User: A tryptophan sits on a strand of this bacterial PadR family transcriptional regulator, near a hydrophobic helix face. How does this antibody Fv engage that site?

Target: MILVRKCSRQTLALLGALMEQPRTWQHGYELSKGTGLKSGTLYPILIRLSDQGLLDSRWKDAERPGRPPRHVYRLTGSGLALAREQVRVAAESGFGLRPIKAGER

Starting Fv: VH: QITLKESGPTLVKPTQTLTLTCTFSGFSLSTSNVVVSWIRQPPGKALEWLASIWDDKSIGNNPSLKSRLTVTKDTSKNQVVLTMTNMDPVDTATYYCARTTGRFGPANGLAIWGQGTLVTVSS VL: DIQMTQSPSSLSTSVGDRVTITCRASQDIEALLAWYQQKPGKAPKLLIYAASILKSGVASRFSGSGSGTDFTFTISSLQPEDVATYFCQQAYTAVLTFGQGTKLEIK

The two are predicted to dock like this:
């Protein structure tokens, strides 16, 4: 059982971006753009979520022929449940009300 | 603890097929979400990635060697097998298997390596 | 393929000196870069992943920084046991590539 505590603003932004389209596999680049997190901040959070079983990752073939596959991410079922709880908790306290994407809050 | 060990022939003649086995101890390929990679290093030269196999058995291969490489996973034996056809003296190298830590794949780095096995290709 | 170019190719310096090795990627690889140490006759040892995360059990004198195309590996105070070849490796794509290596020696 994972104890639910308020995430950092950065972690909450990333969870929000992942849960907006929970069945869509997203590239790190897309998550970086959507959250404003630079890769040096983004990847440590993604790695921690994966280590906790909250994030799935896989290789996805590039849409352009001849390009090598790139890594893509999405929340696990447990990860989605945690993300929803964290957004709820943040909304009640006012923390983490910053938008994940423009116009999507 | 977690160990990886390469096994197979140490001497191969040109044109022959090399088969190397990576045997895992301390974790199970059937229950772990890790990426296993094969890497080689010619004497005194840089490391060269050969192929990787994921938990869902999908495979990535070095494009320059793709036609020569086959990688398979046997979860019942806790093994990953590399087959490389049409060996040539330039393929002489130490061959390693390695794995990532956890399911995040290569971003975790190749944290655990076998000790390597030198394969010499000569007539 | 993403080319990884290390600089310098070899380095000879004194115990206690600060060592800096750079790695340049031929395209933006975000922060998906690892650093390895390899001693003669041994398998590579992972020191740093995700450009700056020190692997558990690795000495704190080792550090890494950078993102995009330019990356730096630093040994803050060189120790005798640090004599080795150091490699960077990108993990941005499924086609993994390594730098050509930097041989580090003590004067």

Model: All structures and outcomes here are computed rather than measured, with each effect judged by comparing predicted interfaces. Binder residues carry HC or LC for heavy or light chain, and unlabelled residues are the target's. Numbering is sequential along each chain.

That tryptophan, W59, meets HC W54, HC P106 and LC A94. HC F104 nestles among Y43, L46, I47, S50, L55 and Y73.

User: What do LC E30Y, LC A31S, LC L32I and LC Y92W do?

Model: Predicted affinity falls sharply. Originally, LC E30 hydrogen-bonds to Y43 and the Y29 backbone, LC A31 touches S39, LC L32 touches Y43, and LC Y92 hydrogen-bonds to R70. The variant cannot be placed reliably, so its contacts are unknown.

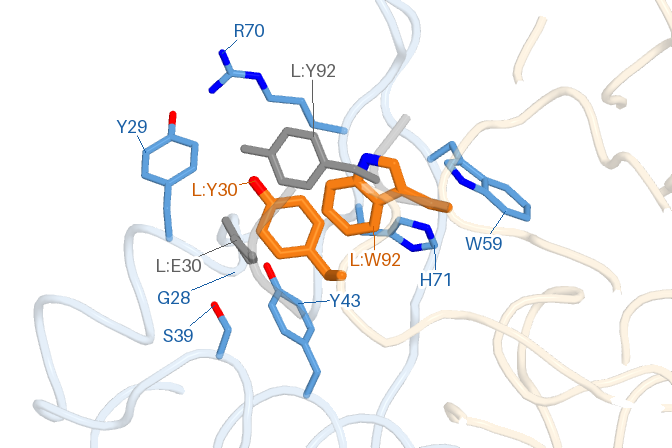
LC Y92W and LC E30Y near Y29, Y43 and R70, with old side chains gray, new ones orange and target residues blue. Only one of the repeated predictions is pictured each time, with dashes for its possible hydrogen bonds; the discussion ignores those that don't recur across predictions.

User: And HC R103S, HC F104Y and LC A31H?

Model: This is expected to be a much weaker binder. Serine cannot keep HC R103's salt bridge to D56, and tyrosine adds a hydroxyl to a ring in largely hydrophobic surroundings. Either might hurt, but no dependable pose emerges.

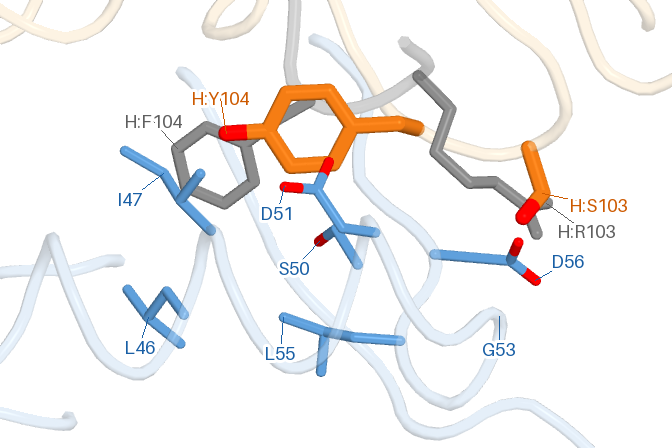
HC F104Y and HC R103S near L46, I47 and D56.

User: What about HC F104L, HC P106F, LC E30Y and LC Y92S?

Model: Predicted affinity decreases greatly. The edits alter the hydrophobic anchor, the proline against W59 and H71, and the hydrogen-bond partners of Y43 and R70 together. With the resulting pose uncertain, none can be singled out.

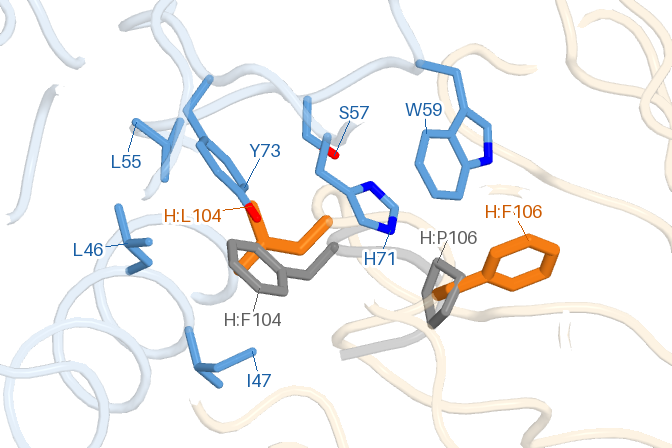
HC F104L and HC P106F near L46, W59 and H71.

User: HC K57R alone?

Model: Predicted affinity is essentially unchanged. Neither lysine nor arginine makes lasting contact with the target here, and the starting design remains the current lead.

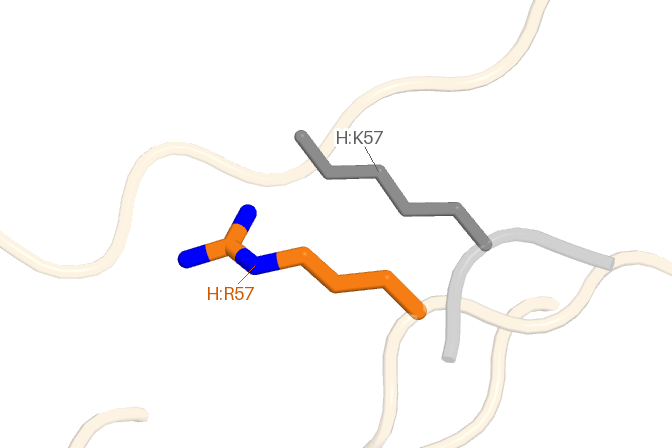
HC K57R, with no target residue close enough to draw.

User: How about HC F104W, LC Y49F and LC A94Y?

Model: Predicted affinity falls steeply. In the current lead, LC Y49 rests on I47, while LC A94 fits against W59 and P69, bonding backbone to backbone with P69. The larger HC W104 and LC Y94 may crowd the site, though there is no trustworthy pose to check.

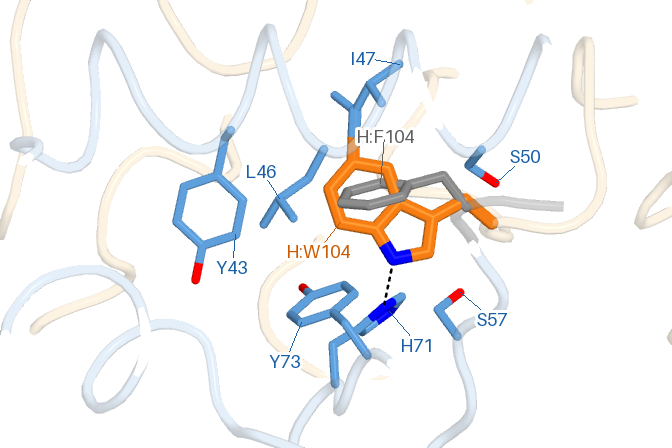
HC F104W near Y43, L46, I47 and Y73.

User: What happens with HC F104L, HC A107P and HC N108R?

Model: Predicted affinity rises sharply, and this variant becomes the current lead. The CDR-H3 loop rearranges its contacts. HC L104 gives up the hydrophobic patch and makes a backbone hydrogen bond to S50. HC P106 leaves W59 and now lies against Y43, L46, I47 and Y73, while HC G105 gains a backbone bond to S57.

HC A107 and HC N108 only grazed the target, but HC P107 covers W59 and H71, and HC R108 forms a salt bridge with D51. Proline rings suit aromatic faces and arginine complements aspartate, so both plausibly help, although no edit is isolated.

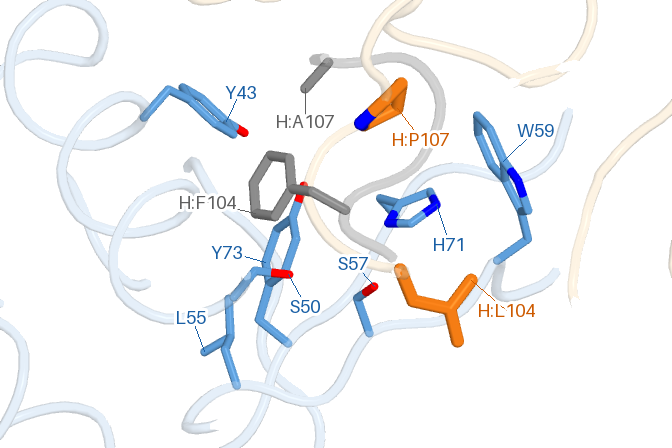
HC F104L and HC A107P near S50, W59 and H71.

User: What does LC A50Q do?

Model: It makes predicted affinity fall a long way. Alanine just brushes I47, whereas glutamine presses on Y43 and I47, and HC R108 also meets I47. The added contacts do not explain the loss, though a longer polar side chain may fit this hydrophobic spot poorly.

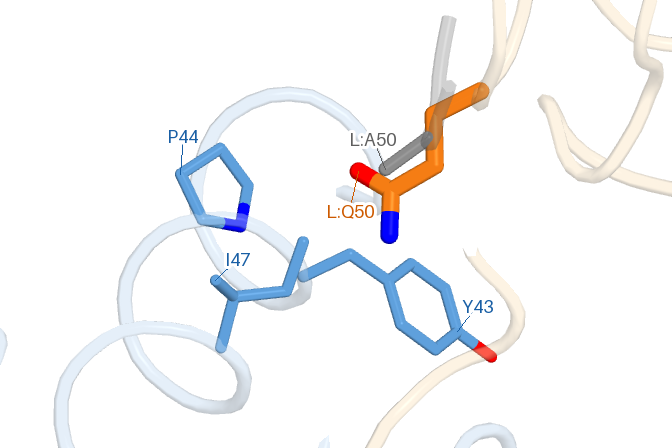
LC A50Q near Y43, P44 and I47.

User: And HC P106A, LC A31G and LC L32V?

Model: A far weaker binder is expected. Each edit trims a packing side chain: HC P106 in the hydrophobic patch, LC A31 on S39 and LC L32 on Y43. Lost packing is a reasonable guess, but the variant has no reliable pose.

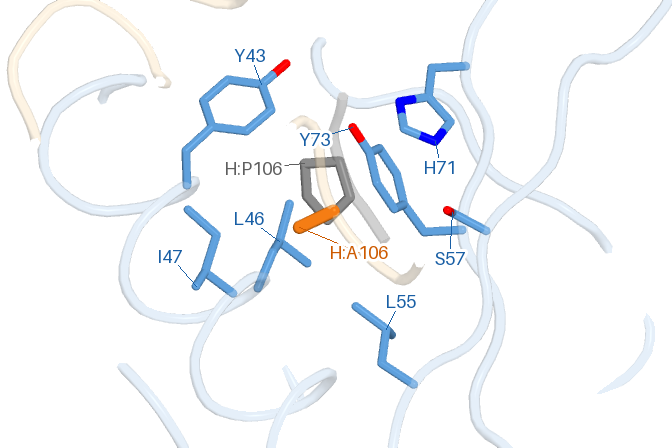
HC P106A near Y43, L46, I47 and Y73.

User: What about HC W54I, HC P107S and HC R108Y?

Model: Predicted affinity decreases. HC I54 and HC S107 let go of W59, which HC I59 now touches. HC Y108 lies on I47 and hydrogen-bonds to D51, but cannot form the salt bridge. Losing that charge pair may contribute, though several other loop contacts shift too.

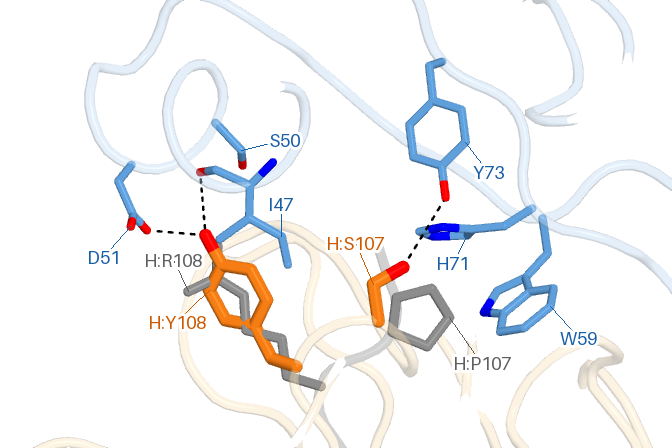
HC R108Y and HC P107S near I47, D51 and W59.

User: How do HC K57R, HC G102V, LC Y92L and LC V95E fare?

Model: Predicted affinity increases, and all four edits enter the current lead. LC L92 stays against R70 without tyrosine's hydrogen bond, and LC E95 rests on P68 as valine did. Neither HC edit makes steady contact, and LC E30 loses its packing on Y29. These contacts leave the gain unexplained.

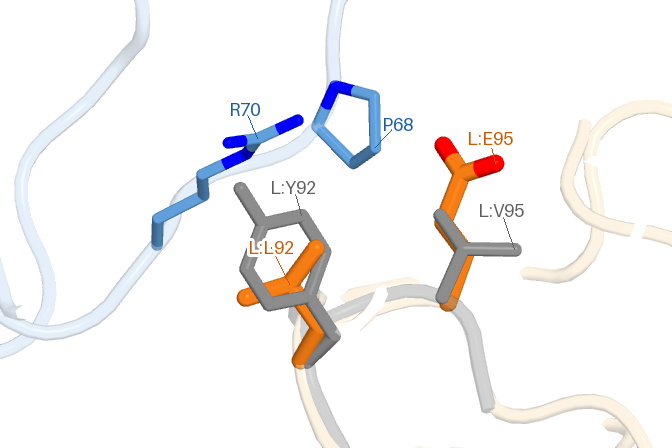
LC Y92L and LC V95E near P68 and R70.

User: And HC L104Y, LC E30L, LC T93W and LC E95M?

Model: Predicted affinity falls heavily. LC L30 spreads over G28, Y29, S39 and Y43 but cannot hydrogen-bond to Y43. LC W93 reaches beyond P68 to P69, LC M95 nearly leaves P68, and LC L92 loses R70. HC Y104 keeps the backbone bond to S50. The new packing may be a poor trade for what is lost.

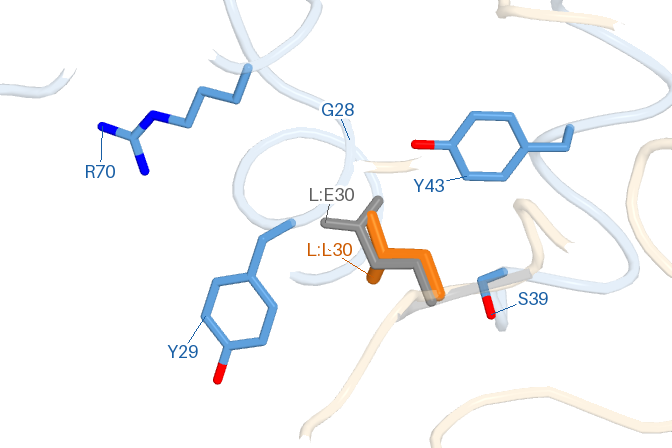
LC E30L near G28, Y29, S39 and Y43.

User: What follows from HC P107N, LC A91D and LC L92F?

Model: The variant is expected to be a much weaker binder. HC N107 keeps H71 but loses W59, and LC F92 still meets R70. LC D91, like alanine, only skims W59. Placing a charge beside that ring may be costly, even though LC E30 gains a salt bridge to R70.

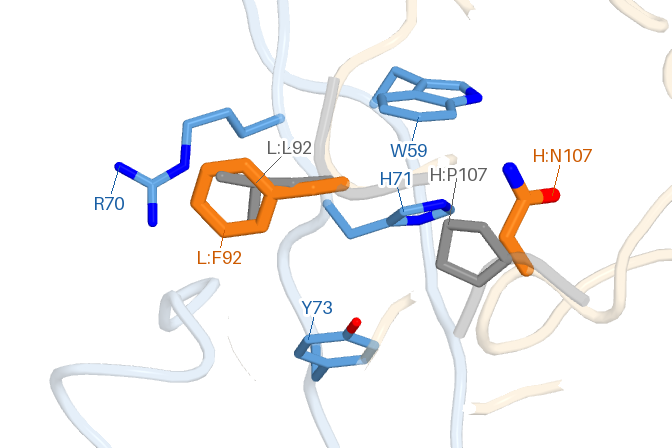
LC L92F and HC P107N near W59, R70 and H71.

User: HC W54D alone?

Model: Predicted affinity rises, making this the current lead. Aspartate largely gives up tryptophan's contact with W59, but HC I59 settles against W59 instead, and HC R57 forms a salt bridge with D61. Removing the bulky ring probably lets these neighbours approach, giving the previously idle arginine a role.

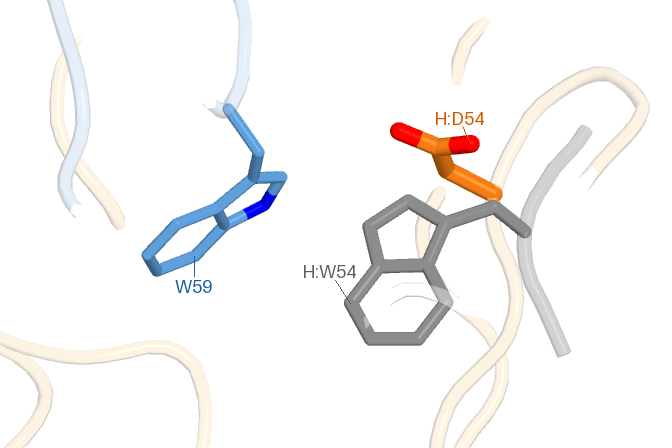
HC W54D near W59.

User: What about HC I59L, HC P107A and HC A111Q?

Model: Predicted affinity holds about level, so the current lead stays. HC L59 keeps W59, HC A107 trades W59 and H71 for I47, and HC Q111 makes no lasting contact. The loop loses backbone bonds to S50 and S57, and HC P106 leaves Y43. A new HC V102 backbone bond to H71 and an HC R103 salt bridge to D56 may compensate.

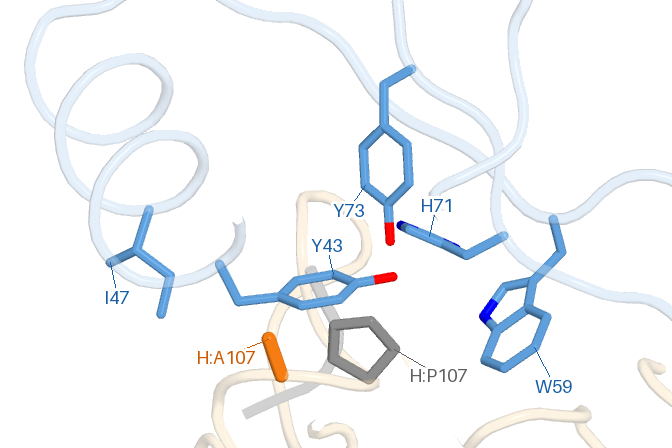
HC P107A near I47, W59 and H71.

User: And HC P106R, LC L32D and LC A50S?

Model: There is a large decrease in predicted affinity. HC R106 retains only I47 from proline's patch, LC D32 abandons Y43 to hydrogen-bond with H71, and LC S50 leans more closely on I47. Charged side chains probably suit this hydrophobic face poorly, though the edits cannot be separated.

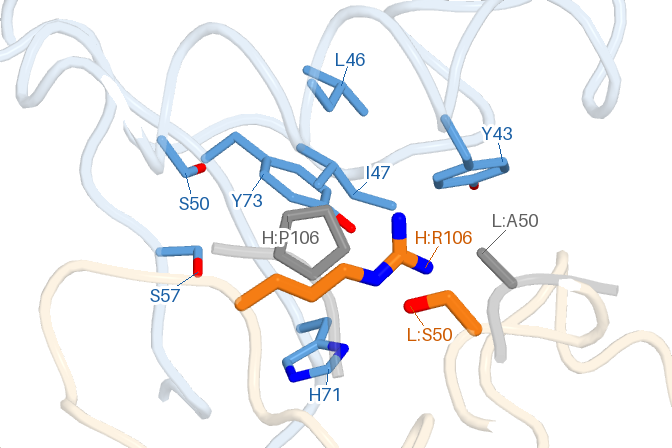
HC P106R and LC A50S near Y43, L46 and I47.

User: Which design comes out best, and what does this target want?

Model: The best overall is: VH: QITLKESGPTLVKPTQTLTLTCTFSGFSLSTSNVVVSWIRQPPGKALEWLASIDDDRSIGNNPSLKSRLTVTKDTSKNQVVLTMTNMDPVDTATYYCARTTVRLGPPRGLAIWGQGTLVTVSS VL: DIQMTQSPSSLSTSVGDRVTITCRASQDIEALLAWYQQKPGKAPKLLIYAASILKSGVASRFSGSGSGTDFTFTISSLQPEDVATYFCQQALTAELTFGQGTKLEIK

It carries HC W54D, HC K57R, HC G102V, HC F104L, HC A107P, HC N108R, LC Y92L and LC V95E. Its interface is confidently modelled, and it is expected to be a much stronger binder than the start.

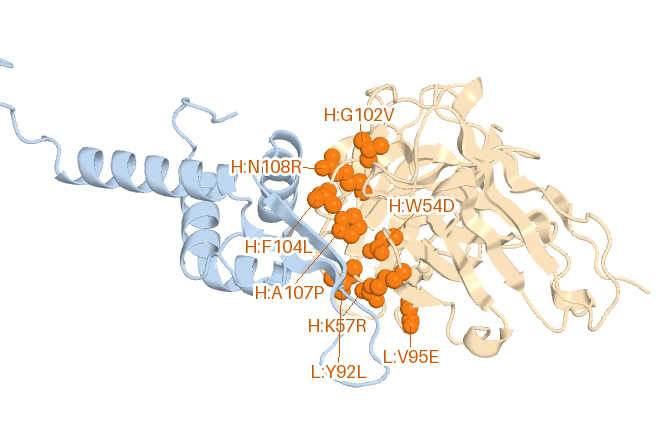
The whole final complex, with the target pale blue, the binder pale orange and side chains that differ from the start as orange spheres.

User: What should a designer take from it?

Model: The predictions favor compact nonpolar side chains at the centre: HC P106 against Y43, L46, I47 and Y73, LC L32 on Y43, and HC I59, HC P107 and LC A94 around W59. Leucine at HC 59 and alanine at HC 107 appear tolerable in combination.

Around that core, they favor matched polar partners: HC R103 and HC R108 with D51, HC R57 with D61, LC E30 with Y43, and CDR-H3 backbone bonds to S50 and S57.

Single edits argue against glutamine at LC 50 and, with HC R57 present, against tryptophan at HC 54. Combined edits suggest, less firmly, avoiding larger aromatics at HC 104, hydrophobic replacements for LC E30, and smaller or charged side chains at HC 106 and LC 32.